Researcher: The site on this bacterial Stp1/IreP family PP2C-type Ser/Thr phosphatase is mostly loop, with greasy side chains lying among charged and polar ones. How does a nanobody cover the first kind while satisfying the second?

The target sequence is: MRFEAAATTDPGLRRPDNEDAYLLDTERGLFCVADGMGGHAAGEVASRLAVEALAREMARPDAGAPLDARLRAAVAAANRAILEAAGRDPTLVGMGTTLTALALATDDRSFTIAHIGDSRAYLYRQGALTQLTADHTWVQQQVDAGLLTPEEARRHPLASMLTRALGISDDPEVDIIHGELEPGDLILLCSDGLTGMVDDAELAAILARDDLPLDGLARELTAAANRNGGMDNITAILIRAEA

The starting nanobody is: QVQLQESGGGLVQAGGSLRLSCAASGNTFGIDVMGWYRQAPGKERELVASIDDDGDTFYADSVKGRFTISRDNAKNTVYLQMNSLKPEDTAVYYCAAYEVNLYDSELNEFTVIIYWGQGTQVTVSS

Folding the sequences together gives this model.
Amino acid sequence: MRFEAAATTDPGLRRPDNEDAYLLDTERGLFCVADGMGGHAAGEVASRLAVEALAREMARPDAGAPLDARLRAAVAAANRAILEAAGRDPTLVGMGTTLTALALATDDRSFTIAHIGDSRAYLYRQGALTQLTADHTWVQQQVDAGLLTPEEARRHPLASMLTRALGISDDPEVDIIHGELEPGDLILLCSDGLTGMVDDAELAAILARDDLPLDGLARELTAAANRNGGMDNITAILIRAEA
Amino acid sequence: QVQLQESGGGLVQAGGSLRLSCAASGNTFGIDVMGWYRQAPGKERELVASIDDDGDTFYADSVKGRFTISRDNAKNTVYLQMNSLKPEDTAVYYCAAYEVNLYDSELNEFTVIIYWGQGTQVTVSS
Repeated sequence: MRFEAAATTDPGLRRPDNEDAYLLDTERGLFCVADGMGGHAAGEVASRLAVEALAREMARPDAGAPLDARLRAAVAAANRAILEAAGRDPTLVGMGTTLTALALATDDRSFTIAHIGDSRAYLYRQGALTQLTADHTWVQQQVDAGLLTPEEARRHPLASMLTRALGISDDPEVDIIHGELEPGDLILLCSDGLTGMVDDAELAAILARDDLPLDGLARELTAAANRNGGMDNITAILIRAEA
Repeated sequence: QVQLQESGGGLVQAGGSLRLSCAASGNTFGIDVMGWYRQAPGKERELVASIDDDGDTFYADSVKGRFTISRDNAKNTVYLQMNSLKPEDTAVYYCAAYEVNLYDSELNEFTVIIYWGQGTQVTVSS
């Protein structure tokens, strides 16, 4: 199955710097969004280190290892790279990043996602938008417990409080999600700068457009986030399975 | 530990006003958000309003425009001004304070501790 991909990143309207990082590697079928956090530009370092370590580890010969094992190892390497950098430079202590990575198998159909934090992966299929990842946030825990509605969680003062991130502990808990692409599917990987500004109904409406090339759709996502406030860094990757 | 003491509850006629106060004491480092929940008989506790250190607020839809939350950071005290009260507002009102950015090594997660007051009764008669 053939596919195409496009990425966009924008600092938004309120932030002086962009602490998001992404990987767009169509040759290997490897895609990643990382949303960095930490003072004194440390978040930018954390997200970049994570993406670079992930790319390096996934480029190594695999000796037939299962894709999920390879992706877990690559995420572990990203975590170690962040911790080691913080150990060498006191100004980086406490830095971390989210990570949402998608790897396609050699059949260009089966995929594996590794996910930690509140960046997201969505599937758009036959007019329906489905979130593939679960947010690792305190408010998501409250929604799951029935203590907040999703709408209340989006507006909550603790809406950005992560429960998990890379660069914090030696062995972070990472979600692994498996799936298969069908012809015409669209996958969206994104940081919370998009989803904090654009709700699922508006996301679906943008992704439903058939009058733009894929890179135009990606730019429309960042434009929509900026029209709705541009409060945070905005990063999106679109992956489309060709019909 | 953090202790929360509510005051200002009572009985009021529909259309009336009450002002709730909640003072936090003890080790209040790390308390970033304070707020109010309420629990009517036979119902689950629900978030009413919250406010962070920067003054950013949240309000449940059922109270928007009628209730106002405010905070005095120097006194570690949060206030809930309740206007245009309705019988549906009858509940026990609980103060909550959130201690954030706590890493729990057993869960391998950042977590939040919620401290609760004992509650204060608000009764709105028709």

Modeller: The structures and binding outcomes here are all computed, and none has been measured. Numbering runs sequentially along each chain, without an antibody scheme. Every changed residue is the nanobody's, and the partners it touches are the target's. Each mutant is built from the parent, the best design so far, and compared with it.

Researcher: Take four CDR3 changes: valine 100 to asparagine, asparagine 101 to glutamate, tyrosine 103 to lysine and phenylalanine 110 to leucine. Val100 packs against target Leu158 and Met161, Asn101 grazes Met161, and Tyr103 rests on Ser169. Phe110 covers Thr163 and Ile168, with a backbone hydrogen bond to Thr163.

Modeller: Predicted binding is greatly reduced, and the mutant has no reliable placement. Polar groups beside Leu158 and Met161 may be costly, but no single change can be blamed.

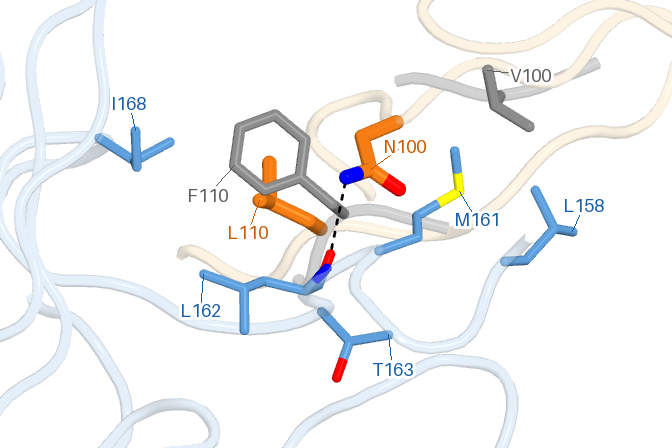
Phenylalanine 110 to leucine and valine 100 to asparagine near target Leu158, Met161, Thr163 and Ile168, with old side chains gray, new ones orange and target residues blue. Here and below, any dashes link polar atoms that lie close in one sampled model; the text counts only contacts that most of the models share.

Researcher: What about aspartate 52 to asparagine, valine 100 to proline, phenylalanine 110 to leucine and valine 112 to proline? Asp52 has no stable partner, while Val112 lies against target Trp138 and Leu158.

Modeller: This combination reduces predicted binding and leaves the pose uncertain. Proline restricts the backbone, so two together might distort CDR3.

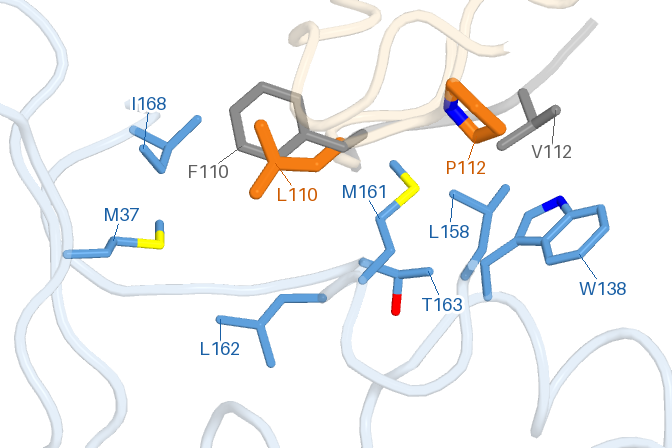
Phenylalanine 110 to leucine and valine 112 to proline near target Trp138, Leu158, Thr163 and Ile168.

Researcher: Suppose we make tyrosine 98 to phenylalanine, valine 100 to isoleucine and valine 112 to isoleucine. All three touch target Leu158, and Tyr98 and Val112 also meet Trp138.

Modeller: Predicted binding is reduced, with no dependable pose. Conservative as the changes look, the extra carbons may crowd this patch, or the hydroxyl may be missed.

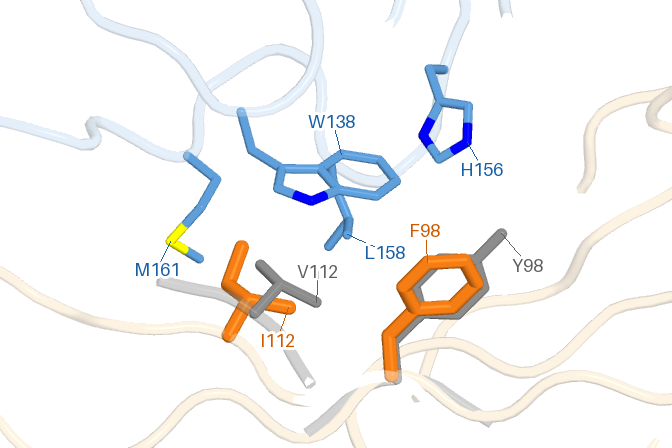
Tyrosine 98 to phenylalanine and valine 112 to isoleucine, overlaid on the parent's pose, near target Trp138, His156 and Leu158.

Researcher: Consider tyrosine 98 to serine, asparagine 101 to leucine, asparagine 108 to glycine and glutamate 109 to asparagine. Asn108 hydrogen-bonds to target Ser169 and the Asp171 backbone. Glu109 bonds to Gln141 and leans on Thr163.

Modeller: The reduction in predicted binding is large, and the docking is unresolved. Shortening three contacting side chains probably sacrifices both packing and hydrogen bonds.

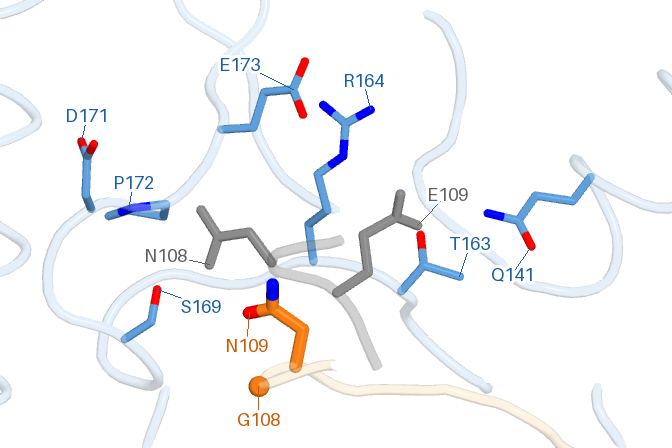
Glutamate 109 to asparagine and asparagine 108 to glycine, overlaid on the parent's pose, near target Gln141, Ser169 and Asp171.

Researcher: And valine 33 to isoleucine, tyrosine 98 to valine, valine 100 to methionine and valine 112 to isoleucine? Val33, in CDR1, sits against target Pro157 and Leu158, beside the CDR3 contacts.

Modeller: Predicted binding is reduced, and no arrangement is convincing. All four replacements are hydrophobic, which suggests that shape matters here as well as greasiness.

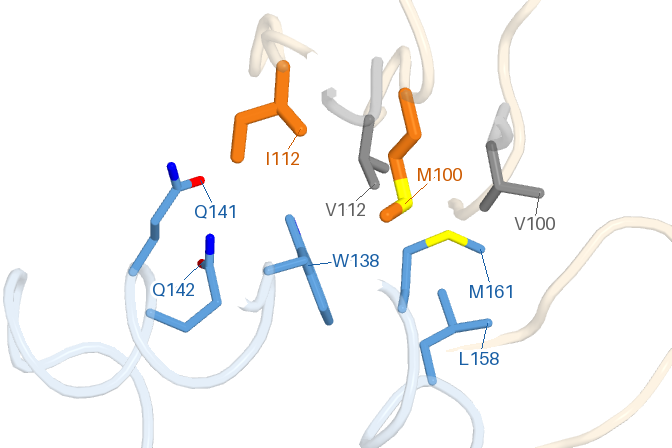
Valine 100 to methionine and valine 112 to isoleucine near target Trp138, Leu158 and Met161.

Researcher: How about aspartate 32 to glutamate, valine 100 to proline and glutamate 109 to glutamine? Asp32 makes no lasting contact, Val100 meets target Leu158 and Met161, and Glu109 bonds to Gln141.

Modeller: Predicted binding is improved, and this becomes the parent. Pro100 and Gln109 keep their predecessors' partners and Glu32 has none, so the contacts don't explain the gain. Proline may steady the loop, or glutamine may keep the hydrogen bond without burying a charge.

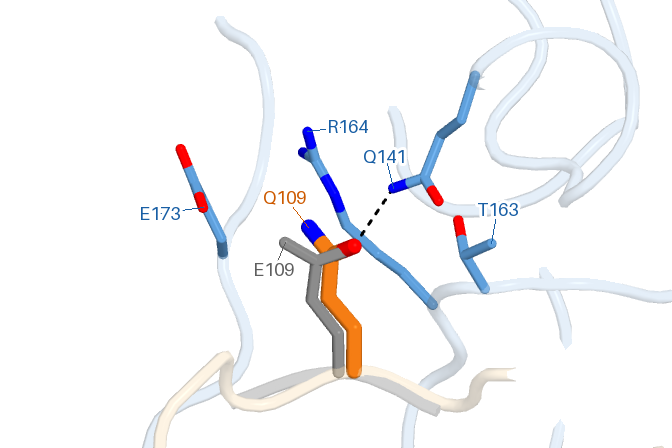
Glutamate 109 to glutamine near target Gln141, Thr163 and Arg164.

Researcher: Try valine 33 to leucine, serine 50 to asparagine, tyrosine 59 to asparagine and tyrosine 103 to aspartate. Val33 and Ser50 flank target Pro157, Tyr59 brushes Arg155, and Tyr103 now covers Ile168 and Ser169.

Modeller: Predicted binding is sharply reduced, without a trustworthy pose. Larger residues may crowd Pro157, and aspartate is a poor cover for Ile168.

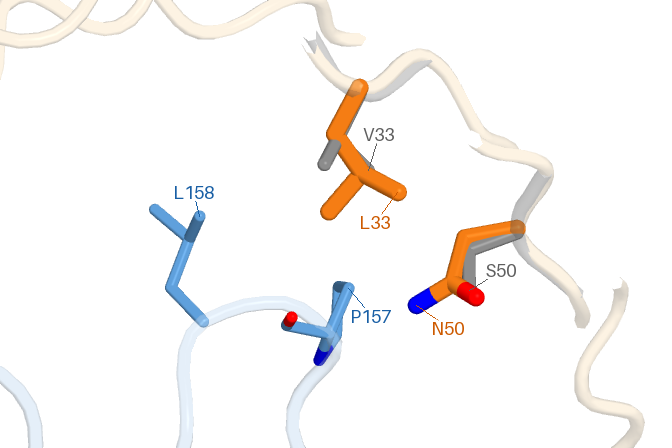
Valine 33 to leucine and serine 50 to asparagine, overlaid on the parent's pose, near target Pro157 and Leu158.

Researcher: What does valine 112 to tryptophan do alone? The valine touches target Trp138, Leu158 and Met161.

Modeller: It greatly reduces predicted binding, and the complex no longer settles. The space among those three residues is probably too tight for an indole ring.

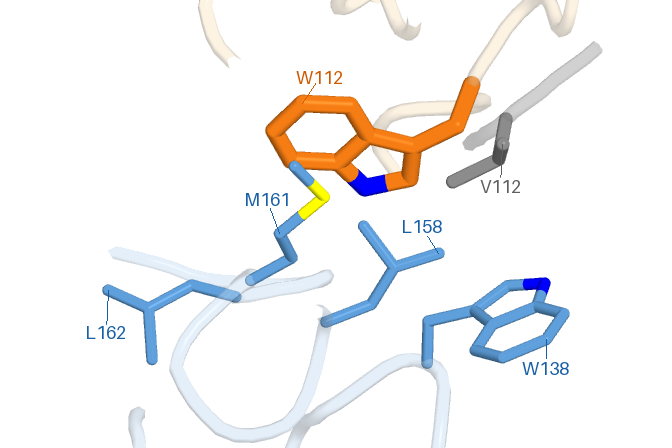
Valine 112 to tryptophan near target Trp138, Leu158 and Met161.

Researcher: And phenylalanine 110 to leucine alone? The ring lies on target Thr163 and Ile168, and its backbone bonds to that of Thr163.

Modeller: Here predicted binding is improved, giving a new parent. Leu110 keeps those contacts and adds target Leu162, so a branched side chain may fit better than a flat ring. The two earlier mutants carrying it probably suffered from their other changes.

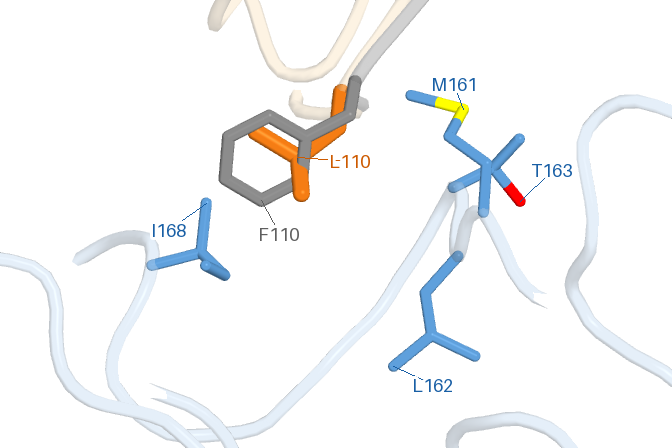
Phenylalanine 110 to leucine near target Leu162, Thr163 and Ile168.

Researcher: Take valine 33 to leucine, asparagine 108 to histidine and valine 112 to tyrosine. Val33 meets target Pro157 and Leu158, Asn108 bonds to Ser169 and Asp171, and Val112 touches Trp138 and Met161.

Modeller: Predicted binding is much reduced, and the placement is doubtful. A ring at 112 may again be too bulky, though the other changes could contribute.

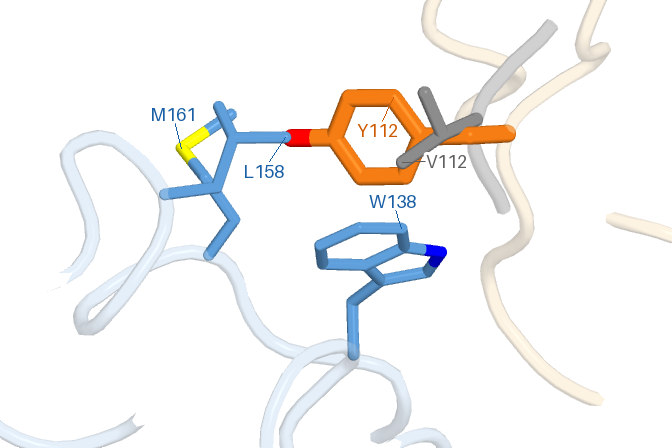
Valine 112 to tyrosine near target Trp138, Leu158 and Met161.

Researcher: What of aspartate 52 to asparagine, tyrosine 98 to phenylalanine and tyrosine 103 to threonine? Asp52 skims target Pro157, Tyr98 packs against Trp138 and Leu158, and Tyr103 against Ile168 and Ser169.

Modeller: A large reduction in predicted binding follows, with no firm pose. Losing the hydroxyl at 98 or the ring at 103 could account for it.

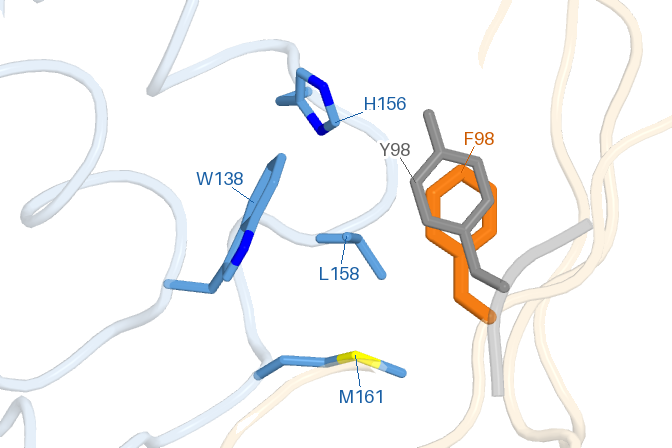
Tyrosine 98 to phenylalanine near target Trp138, His156 and Leu158.

Researcher: Suppose the only change is tyrosine 103 to glutamate, over target Ile168 and Ser169.

Modeller: Predicted binding is greatly reduced, and no clear pose emerges. This isolates position 103, where a broad ring apparently covers Ile168 as a carboxylate cannot. That also fits the mutants with lysine, aspartate and threonine there.

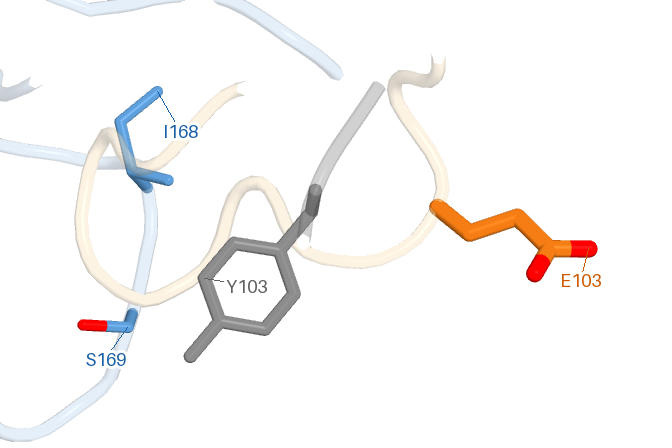
Tyrosine 103 to glutamate, overlaid on the parent's pose, near target Ile168 and Ser169.

Researcher: Consider valine 33 to threonine, phenylalanine 58 to asparagine and proline 100 to phenylalanine. Val33 touches target Pro157 and Leu158, Phe58 spans Glu152, Arg155, His156 and Pro157, and Pro100 meets Leu158 and Met161.

Modeller: Together they reduce predicted binding severely and leave the docking uncertain. A ring at 100 may overfill its space, but that change isn't isolated.

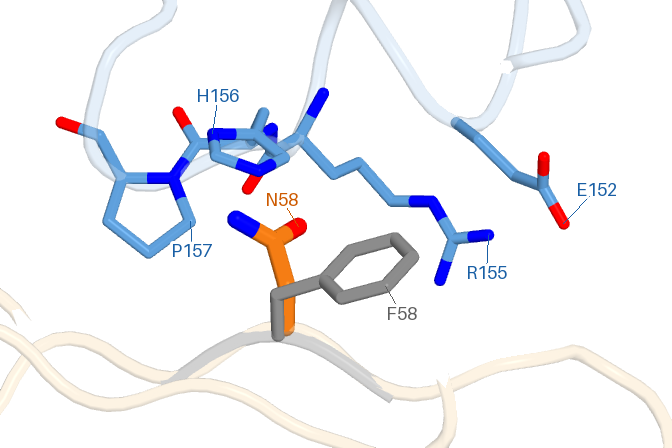
Phenylalanine 58 to asparagine, overlaid on the parent's pose, near target Glu152, Arg155, His156 and Pro157.

Researcher: What about threonine 28 to isoleucine? This CDR1 threonine has no regular target contact.

Modeller: Predicted binding is essentially unchanged, so the parent stays. Isoleucine finds no partner either, which is likely why.

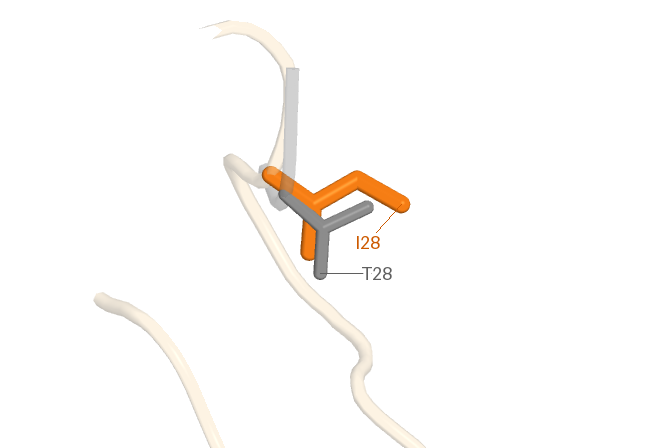
Threonine 28 to isoleucine, with no target residue near enough to draw.

Researcher: And glutamine 109 to glutamate, isoleucine 113 to proline and isoleucine 114 to valine? Gln109 bonds to target Gln141 and touches Thr163 and Arg164. Ile113 has no steady partner, and Ile114 grazes Trp138.

Modeller: Predicted binding is strongly reduced, with no credible pose. The starting design accommodates Glu109, so I suspect proline disturbs the backbone beside Val112, though the restored charge may also cost something.

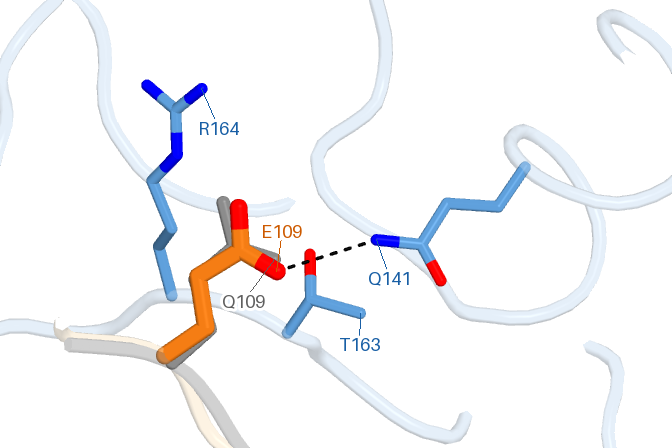
Glutamine 109 to glutamate near target Gln141, Thr163 and Arg164.

Researcher: Try valine 33 to alanine, aspartate 52 to asparagine, phenylalanine 58 to asparagine and serine 105 to glutamate. Val33 packs on target Pro157 and Leu158, Asp52 skims Pro157, Phe58 lies across Glu152 and Arg155 through Pro157, and Ser105 has no stable partner.

Modeller: Predicted binding is greatly improved, and all four carry forward. Asn58 rests on Arg155 and hydrogen-bonds to its backbone. Ala33 keeps only Pro157, Asn52 still skims it, and Glu105 stays free. The nanobody's framework Leu47 gains packing on Glu152 and backbone hydrogen bonds with Glu152 and Arg155. Smaller residues at 33 and 58 may let the framework approach more closely, but Asn52 and Asn58 also occur in poorer mutants, so the credit goes to the combination.

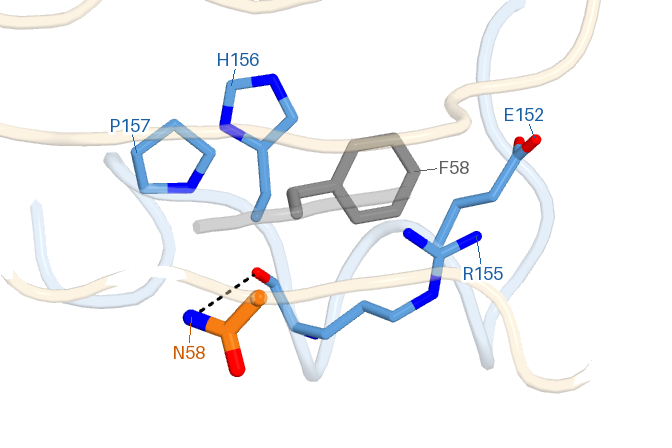
Phenylalanine 58 to asparagine near target Glu152, Arg155, His156 and Pro157.

Researcher: How do tyrosine 59 to tryptophan, tyrosine 98 to leucine, asparagine 108 to serine and isoleucine 114 to tyrosine fare? Tyr59 brushes target Arg155, and Tyr98 packs against Trp138, His156 and Leu158, now hydrogen-bonding to His156. Asn108 bonds to Ser169 and Asp171, and Ile114 touches Trp138.

Modeller: Predicted binding is heavily reduced, and the pose is unreliable. Leucine cannot make tyrosine's hydrogen bond, serine may not reach both of asparagine's partners, and a ring at 114 may crowd Trp138.

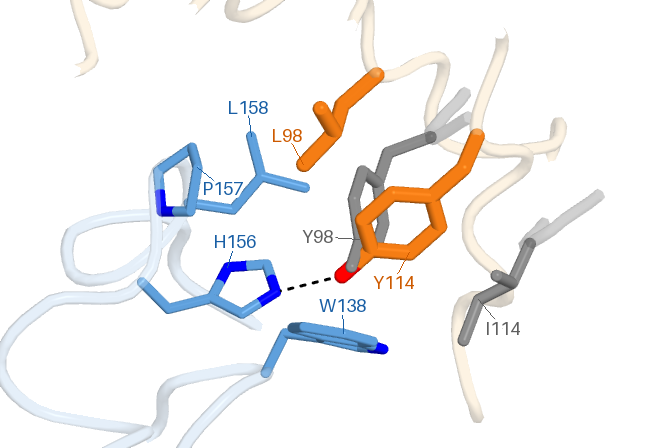
Tyrosine 98 to leucine and isoleucine 114 to tyrosine near target Trp138, His156 and Leu158.

Researcher: Which design comes out best?

Modeller: The present parent, carrying Glu32, Ala33, Asn52, Asn58, Pro100, Glu105, Gln109 and Leu110. Its modelled interface is confident, and predicted binding is greatly improved over the start.

Its sequence is: QVQLQESGGGLVQAGGSLRLSCAASGNTFGIEAMGWYRQAPGKERELVASINDDGDTNYADSVKGRFTISRDNAKNTVYLQMNSLKPEDTAVYYCAAYEPNLYDEELNQLTVIIYWGQGTQVTVSS

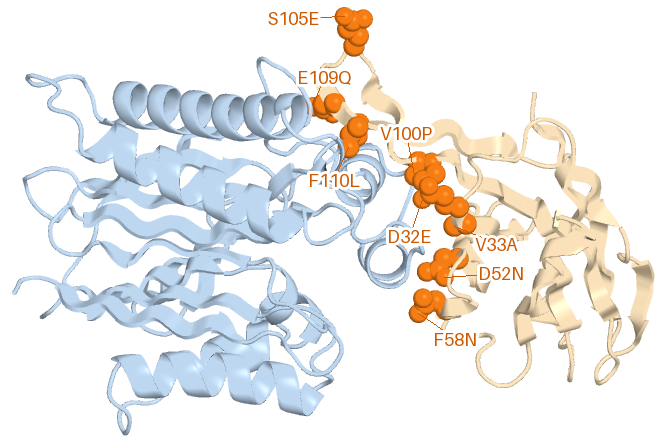
The whole final complex, with the target pale blue, the nanobody pale orange and side chains that differ from the start as orange spheres.

Researcher: So what does this target want from a binder?

Modeller: The predictions favor compact nonpolar residues around target Trp138, Leu158 and Met161, namely Pro100 and Val112, supported by Ile114 and the ring of Tyr98. Along target Thr163 and Ile168, they favor leucine over phenylalanine at 110, with its backbone hydrogen bond intact and Tyr103 alongside.

The modelled hydrogen bonds come largely from neutral polar side chains: Asn108 to target Ser169 and Asp171, Gln109 to Gln141, Asn58 to Arg155, and Tyr37 and Tyr98 to His156. Small Ala33 and Ser50 sit on target Pro157, while the nanobody's Leu47 meets Glu152 and Arg155.

The clearest things to avoid are tryptophan at 112 and glutamate at 103. Enlarging 33 or 100 and replacing Tyr98 or Asn108 also accompany reduced predicted binding, though only ever alongside other changes.